Student: The target is the toxin component of a toxin-antitoxin system, a GNAT family protein from the Rhizobium/Agrobacterium group.

Target sequence: MVAAFSSQRCLLCSPQERDLAQLVALRTDPHVRRYLGGPVSTEQSEARATLVISESGSHAVWAVHLKAVAPNCIGLVHIGPHHDEPDPELSYEFSPTVWGKGIAMEALQAVLTHAFDSLGHTRLVSETQAANLASRRLLERLGMKSEKTLERFGAEQVIYAIHRQPAG

Starting minibinder: MEEIELTEEELEELAKLYRKSYGKEKVSAEEIFEKITPKEIDEVLAEIEDEELAVKIQKAYVQWRQKNKPF

The predicted pose of the binder on its target:
């Protein structure tokens, strides 16, 4: 299990069995999945969530909970290998119930701080569809900068990167 | 039995999609589960129109990882 940490409103902790229903809901939601290949069936989502929970100790993965109503999983954040880039990739999904409230920004800022300060990363990347303007704005507000584009799954992707604050 | 076995054709279909999607490696059907990550398989399976096949592959991959990848 990875260490838990917090932002002002969120607790980020290893996904657990109590999160199963909400993890399934993220992947079955057509709005969450709009730029991720569309909604996934409940049965497929359950299989995937089971894997996320069982592997949480060997991956940098966090369920995001709202502290005020915990347990209340409203998102999932992962840092893992990117196929093309040598640097670890930040990926995330958040429930529409928390969109537009600054929750994703706050949680992802805490993850970036944790990745740099505790996990020892010096650079992270994130890939999003060029058309996903909300995600692009979020990544840019986090301080990430676009570095290149490529085509994947019939859609243009943008790869963003961020360095740990330059001491060097 | 609830063991899920993919045919060579099913594994090759997954491997073909993986190679096309990430444009990179010469990855055989035999190697696909070793090479593909959980995030990558989610992305590839979203491109499969046959939902029953996508479910079958996802379940087979989960079973394979539970047997073969220490956590």
């Amino acid at each position: 299990m990875v260490a838990a940490f917090s932002s002002q409103r969120c607790l980020l902790c290893s996904p657990q069995e109590r999160d199963l229903a909400q993890l399934v809901a993220l992947r079955t939601d057509p709005h969450v999945r709009r730029y991720l290949g569309g909604p996934v069936s409940t049965e497929q989502s359950e299989a995937r969530a089971t894997l996320v929970i069982s592997e949480s100790g060997s991956h940098a993965v966090w369920a995001v909970h709202l502290k005020a109503v915990a347990p209340n999983c409203i998102g999932l954040v992962h840092i893992g290998p990117h196929h093309d880039e040598p640097d670890p990739e930040l990926s995330y999904e958040f429930s529409p119930t928390v969109w537009g409230k600054g929750i994703a920004m706050e949680a992802l800022q805490a993850v970036l701080t944790h990745a740099f300060d505790s996990l020892g990363h010096t650079r992270l990347v994130s890939e999003t569809q060029a058309a996903n303007l909300a995600s692009r704005r979020l990544l840019e507000r986090l301080g990430m900068k676009s570095e290149k584009t490529l085509e994947r799954f019939g859609a243009e992707q943008v790869i963003y990167a961020i360095h740990r604050q330059p001491a060097g | 039995m609830e063991e899920i076995e993919l045919t060579e054709e099913e594994l090759e279909e997954l491997a073909k999609l993986y190679r096309k999607s990430y444009g990179k490696e010469k990855v055989s059907a035999e190697e696909i589960f070793e090479k593909i990550t959980p995030k990558e398989i989610d992305e590839v399976l979203a491109e499969i129109e046959d939902e029953e096949l996508a479910v079958k592959i996802q379940k087979a991959y989960v079973q394979w990882r539970q047997k073969n990848k220490p956590f």

Tutor: Every structure and binding outcome we discuss is a computational prediction, not a measurement.

Student: How's binding affected by A54L+V55L in the binder?

Tutor: Very negatively, by prediction. In the parent sequence, our best so far, helix 3 puts Val55 against the target's Glu43 and Gln44, while Ala54 only grazes Gln44. The candidate has no reliable pose, so crowding by the larger leucines is just a guess.

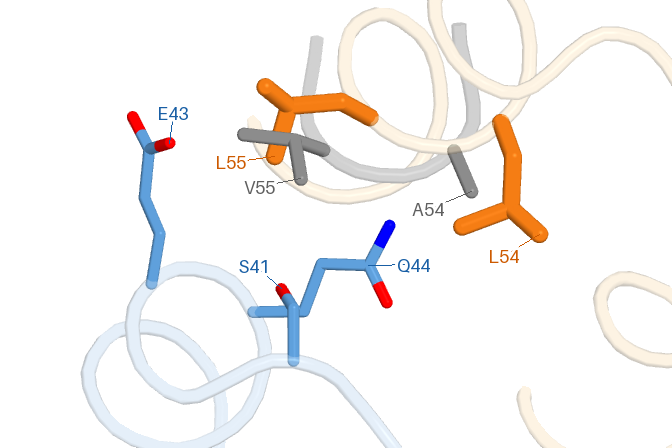
V55L and A54L near the target's Ser41, Glu43 and Gln44, with old side chains gray, new ones orange and target residues blue. Here and below, any dashes link polar atoms that lie close in one sampled model; the description keeps to bonds found in a majority of the models.

Student: Does E43G+V55A reduce binding to the target?

Tutor: Yes, the prediction drops sharply, with no convincing complex. The binder's Glu43, in helix 2, normally rests on the target's Phe153. Glycine removes that side chain and can loosen a helix, while alanine trims the contact surface at 55. Either could be responsible.

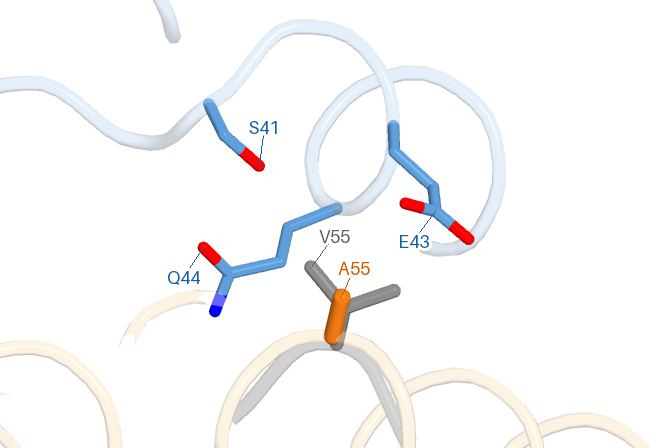
V55A beside the target's Ser41, Glu43 and Gln44.

Student: Would Y22R+E43H be a gain or a loss for binding?

Tutor: A predicted loss, and the docking becomes uncertain. Tyr22, in binder helix 1, lies against the target's His83 and Arg152. Arginine there might be repelled by Arg152, but histidine also changes the binder residue touching the target's Phe153.

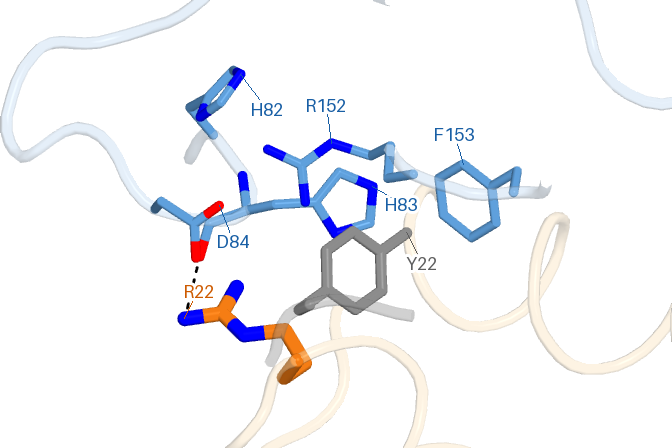
Y22R with the target's His82, His83, Asp84, Arg152 and Phe153.

Student: Should I expect E43Y+A54N to boost binding?

Tutor: No, expect a steep decline. Tyrosine might seem a natural partner for the target's Phe153, yet this candidate finds no dependable pose. The ring may be too bulky, or asparagine, a poorer helix former than alanine, may unsettle binder helix 3.

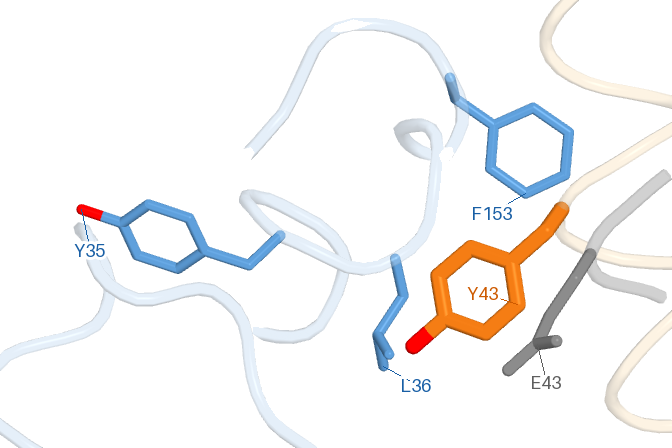
E43Y near the target's Tyr35, Leu36 and Phe153.

Student: Assess whether A46L+V62L is likely to gain or lose affinity.

Tutor: Likely to lose a great deal. Binder Ala46, in helix 2, sits against the target's Gly37, and binder Val62, in helix 3, against its Ala47 and Leu51. No clear binding mode remains, perhaps because these close fits leave little room for leucine.

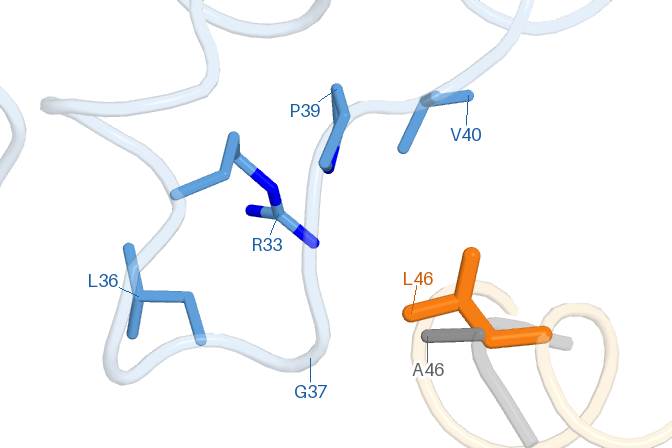
A46L among the target's Arg33, Leu36, Gly37, Pro39 and Val40.

Student: What does D42N+K59H do to binding?

Tutor: It hurts badly in the prediction, leaving no trustworthy pose. Binder Asp42, in helix 2, forms salt bridges with the target's Arg27 and Arg48, and binder Lys59, in helix 3, pairs with the target's Glu43. Both replacements are largely neutral, which probably costs that attraction.

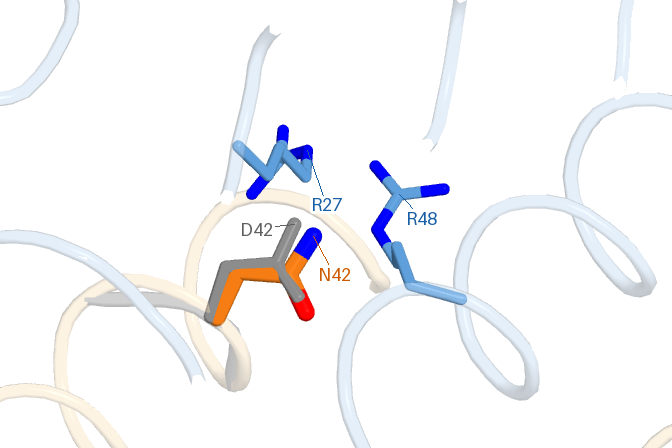
D42N laid onto the parent's pose, with the target's Arg27 and Arg48.

Student: Does K59E+F71L reduce binding?

Tutor: Yes, a large reduction is predicted, and the binder's placement is unresolved. Glutamate at 59 would face the target's Glu43 with a like charge. Leucine also removes the terminal Phe71 ring that lies on the target's Glu55 and Ser58, so repulsion may be only part of it.

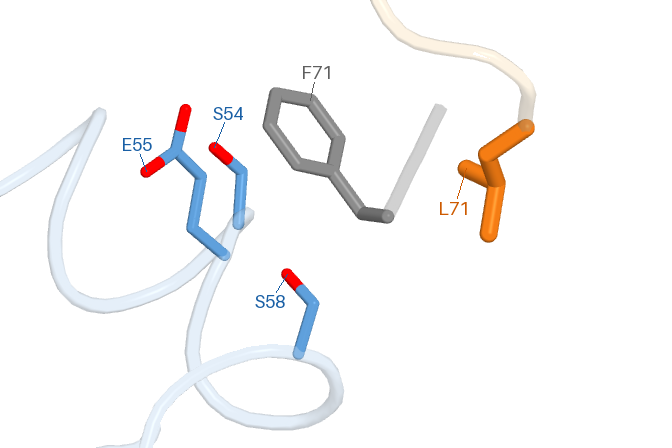
F71L laid onto the parent's pose, by the target's Ser54, Glu55 and Ser58.

Student: Would E25D+E47D be a gain or a loss?

Tutor: A predicted loss, without a settled pose. Binder Glu25, in a loop, has no lasting target contact, whereas Glu47, in helix 2, leans on the target's Phe153. Aspartate keeps the charge but is shorter and less suited to helices, so reach or helix stability may suffer.

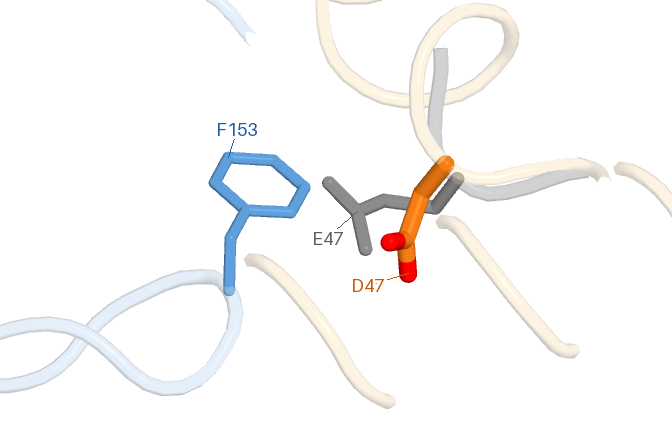
E47D next to the target's Phe153.

Student: Should I expect Y22F+E47Q to boost binding?

Tutor: Yes, a boost is likely, and this becomes the parent sequence. Binder Phe22 keeps the target's His83 and Arg152 and now meets Phe153, which binder Gln47 still touches. Shedding a hydroxyl and a charge may suit that aromatic patch, though neither swap is isolated. Elsewhere, binder Gln58 reaches the target's Arg48, while binder Ser21 loses its backbone hydrogen bond to Arg152 and Lys39 leaves the target's Ser91.

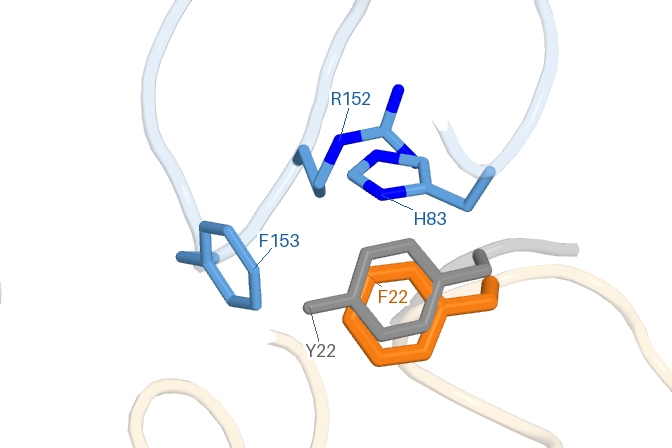
Y22F with the target's His83, Arg152 and Phe153.

Student: Is E43R+Q58R likely to gain or lose affinity?

Tutor: Likely to lose heavily, with no credible docking. Binder Gln58, in helix 3, lies along the target's Gln44 and Arg48, so arginine would bring positive charges together. The other swap reverses a charge beside the target's Phe153, not far from Arg152. Repulsion is plausible at either site.

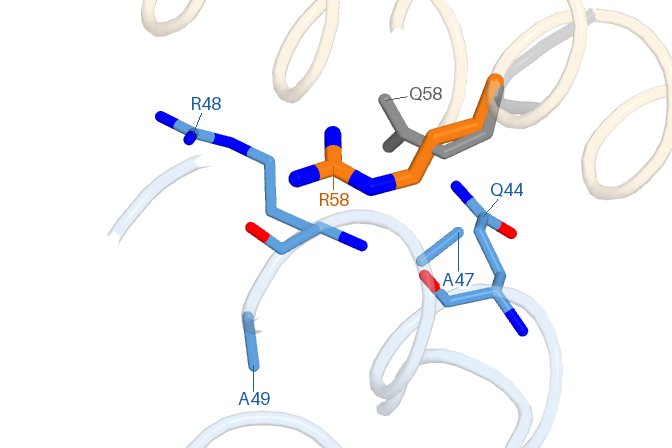
Q58R laid onto the parent's pose, near the target's Gln44, Ala47, Arg48 and Ala49.

Student: How's binding affected by E43D+Q66I?

Tutor: Very positively, by prediction, so both swaps enter the parent sequence. Gln66, in binder helix 3, only brushed the target's Thr50 and Ser54, whereas isoleucine settles against Ser54. Binder Asp43 keeps its charge and its contact with the target's Phe153, and binder Val55 slips off Gln44. Better nonpolar packing at 66 may help, but these modest changes don't fully explain so large a gain.

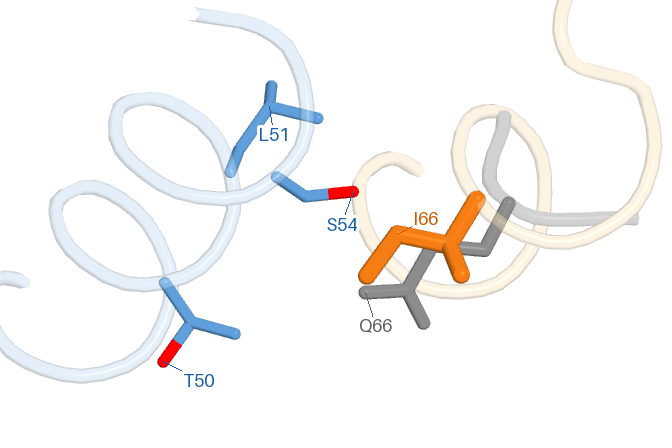
Q66I beside the target's Thr50, Leu51 and Ser54.

Student: Does F22V+D42N reduce binding?

Tutor: Yes, the model shows a severe reduction. Binder Val22 retains the target's His83 but no longer reaches Arg152 or Phe153. Binder Asn42 still touches and hydrogen-bonds to the target's Arg48, but the salt bridges are gone, and binder Ala46 leaves Gly37. New contacts from the binder's Val55 and Gln58 apparently can't replace the ring and the charge.

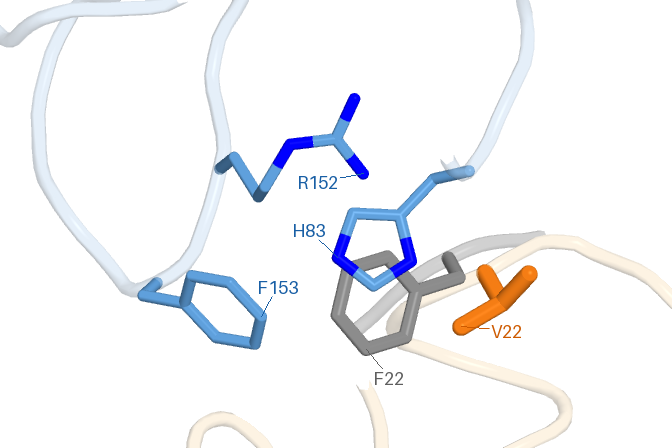
F22V with the target's His83, Arg152 and Phe153.

Student: Would L45I+R65H be a gain or a loss?

Tutor: A large predicted loss. Binder position 45, in helix 2, skims the target's Gln44 either way. In helix 3, His65 stays on the target's Leu51 but trades arginine's salt bridge with Glu55 for a hydrogen bond. Binder Ala46 and Gln58 also lose the target's Gly37 and Arg48, respectively. The missing charge is a suspect, though isoleucine could disturb the binder's own packing.

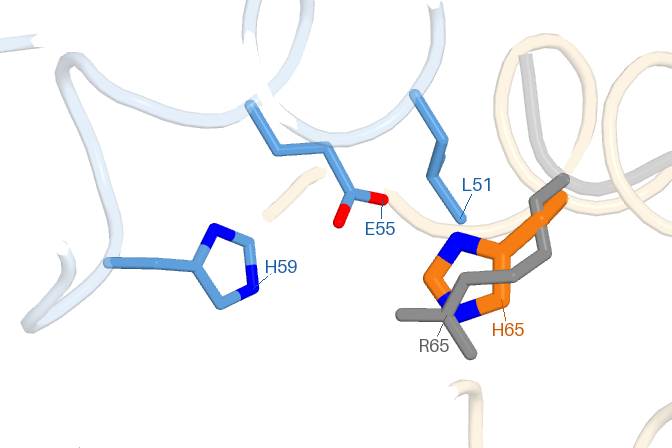
R65H near the target's Leu51, Glu55 and His59.

Student: Should I expect K39Y+V62P to boost binding?

Tutor: No, expect a drastic decline, with no well-defined complex. Tyrosine cannot keep the salt bridge from Lys39, in binder helix 2, to the target's Glu89. Proline, lacking a backbone NH, may distort helix 3 just where it meets the target's Ala47 and Leu51.

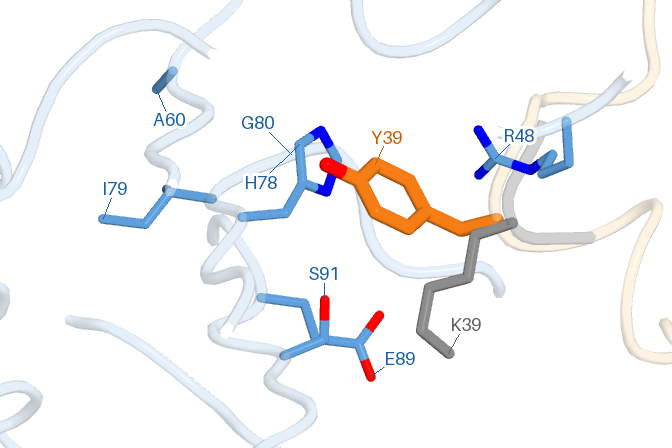
K39Y laid onto the parent's pose, with target residues including Arg48, His78, Glu89 and Ser91.

Student: Assess whether D42H+V55F is likely to gain or lose affinity.

Tutor: Likely to lose much of it, and the pose is again uncertain. Histidine removes the binder's negative charge facing the target's Arg27 and Arg48. Phenylalanine puts a big ring where valine meets the target's Glu43, and may not fit.

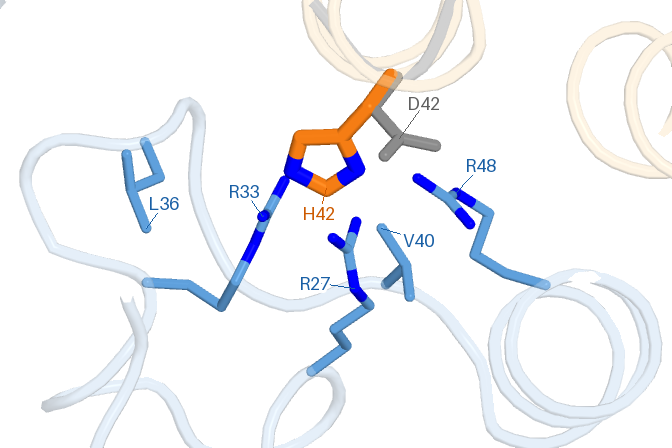
D42H laid onto the parent's pose, among the target's Arg27, Arg33, Leu36, Val40 and Arg48.

Student: How's binding affected by K39R+D42N?

Tutor: Very negatively, the prediction says. Binder Arg39 preserves the salt bridge to the target's Glu89 and adds a hydrogen bond to Ser91, and the binder's Val55, Gln58 and Arg65 gain contacts too. But Asn42 again exchanges the salt bridges for a hydrogen bond to the target's Arg48. That lost charge seems the likelier cause, and extra contacts don't rescue it.

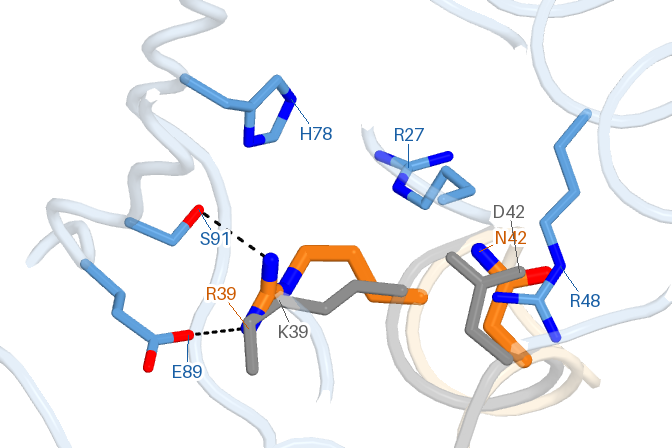
K39R and D42N with the target's Arg27, Arg48, His78, Glu89 and Ser91.

Student: Does V55A+Q58M reduce binding?

Tutor: No, it's predicted to increase it, making this the parent sequence. Binder Ala55 touches the target's Gln44 as well as Glu43. Binder Met58 keeps glutamine's partners, the target's Gln44 and Arg48, and may suit their hydrocarbon stems better. V55A fared poorly alongside E43G, so that loss may have come from the glycine, or alanine may need this setting.

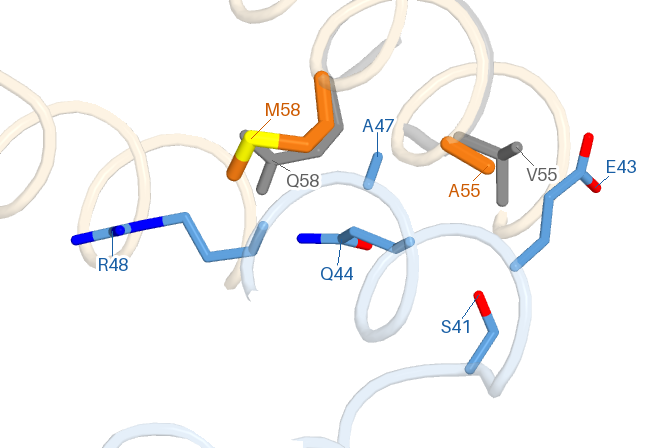
Q58M and V55A by the target's Ser41, Glu43, Gln44, Ala47 and Arg48.

Student: Would D42T+A46G be a gain or a loss?

Tutor: A major loss in the prediction. Binder Thr42 hydrogen-bonds to the target's Arg48 but gives up aspartate's salt bridges and packing. Binder Gly46 hardly reaches the target's Gly37, and may also make helix 2 floppier.

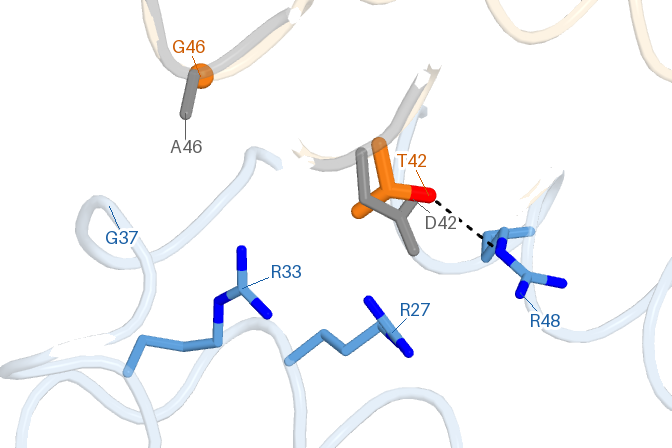
D42T and A46G near the target's Arg27, Arg33, Gly37 and Arg48.

Student: Which design comes out best overall?

Tutor: The one carrying Y22F+E43D+E47Q+V55A+Q58M+Q66I. It has a confidently modelled interface and is predicted to bind far better than the start.

Its sequence: MEEIELTEEELEELAKLYRKSFGKEKVSAEEIFEKITPKEIDDVLAQIEDEELAAKIMKAYVQWRIKNKPF

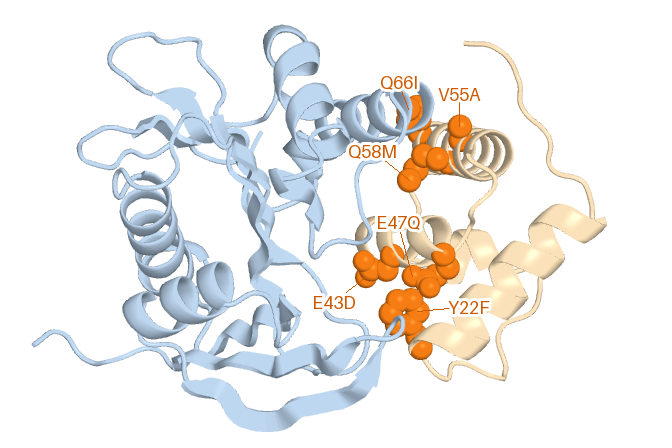
The final complex, with the target pale blue, the binder pale orange and side chains that differ from the start as orange spheres.

Student: What does this target want from a binder?

Tutor: The predictions favor complementary charges, above all binder Asp42 against the target's Arg27 and Arg48, since every candidate replacing it falls sharply. The binder's Lys39, Lys59 and Arg65 likewise pair with the target's Glu89, Glu43 and Glu55, respectively.

Around the target's Phe153, they favor an aromatic ring at binder position 22, with aspartate at 43 and glutamine at 47. Along the target helix from Glu43 to Ser58, they favor the binder's nonpolar Ala55, Met58, Val62, Ile66 and Phe71, with Pro38 also on the target's Leu51. Binder Ala46 suits the close approach to the target's Gly37.

Because the swaps come in pairs, each lesson is an inference. Still, the predictions argue against extra bulk at binder positions 46, 55 and 62, glycine or proline within the contacting helices, like charges facing each other, and trading salt bridges for neutral hydrogen bonds.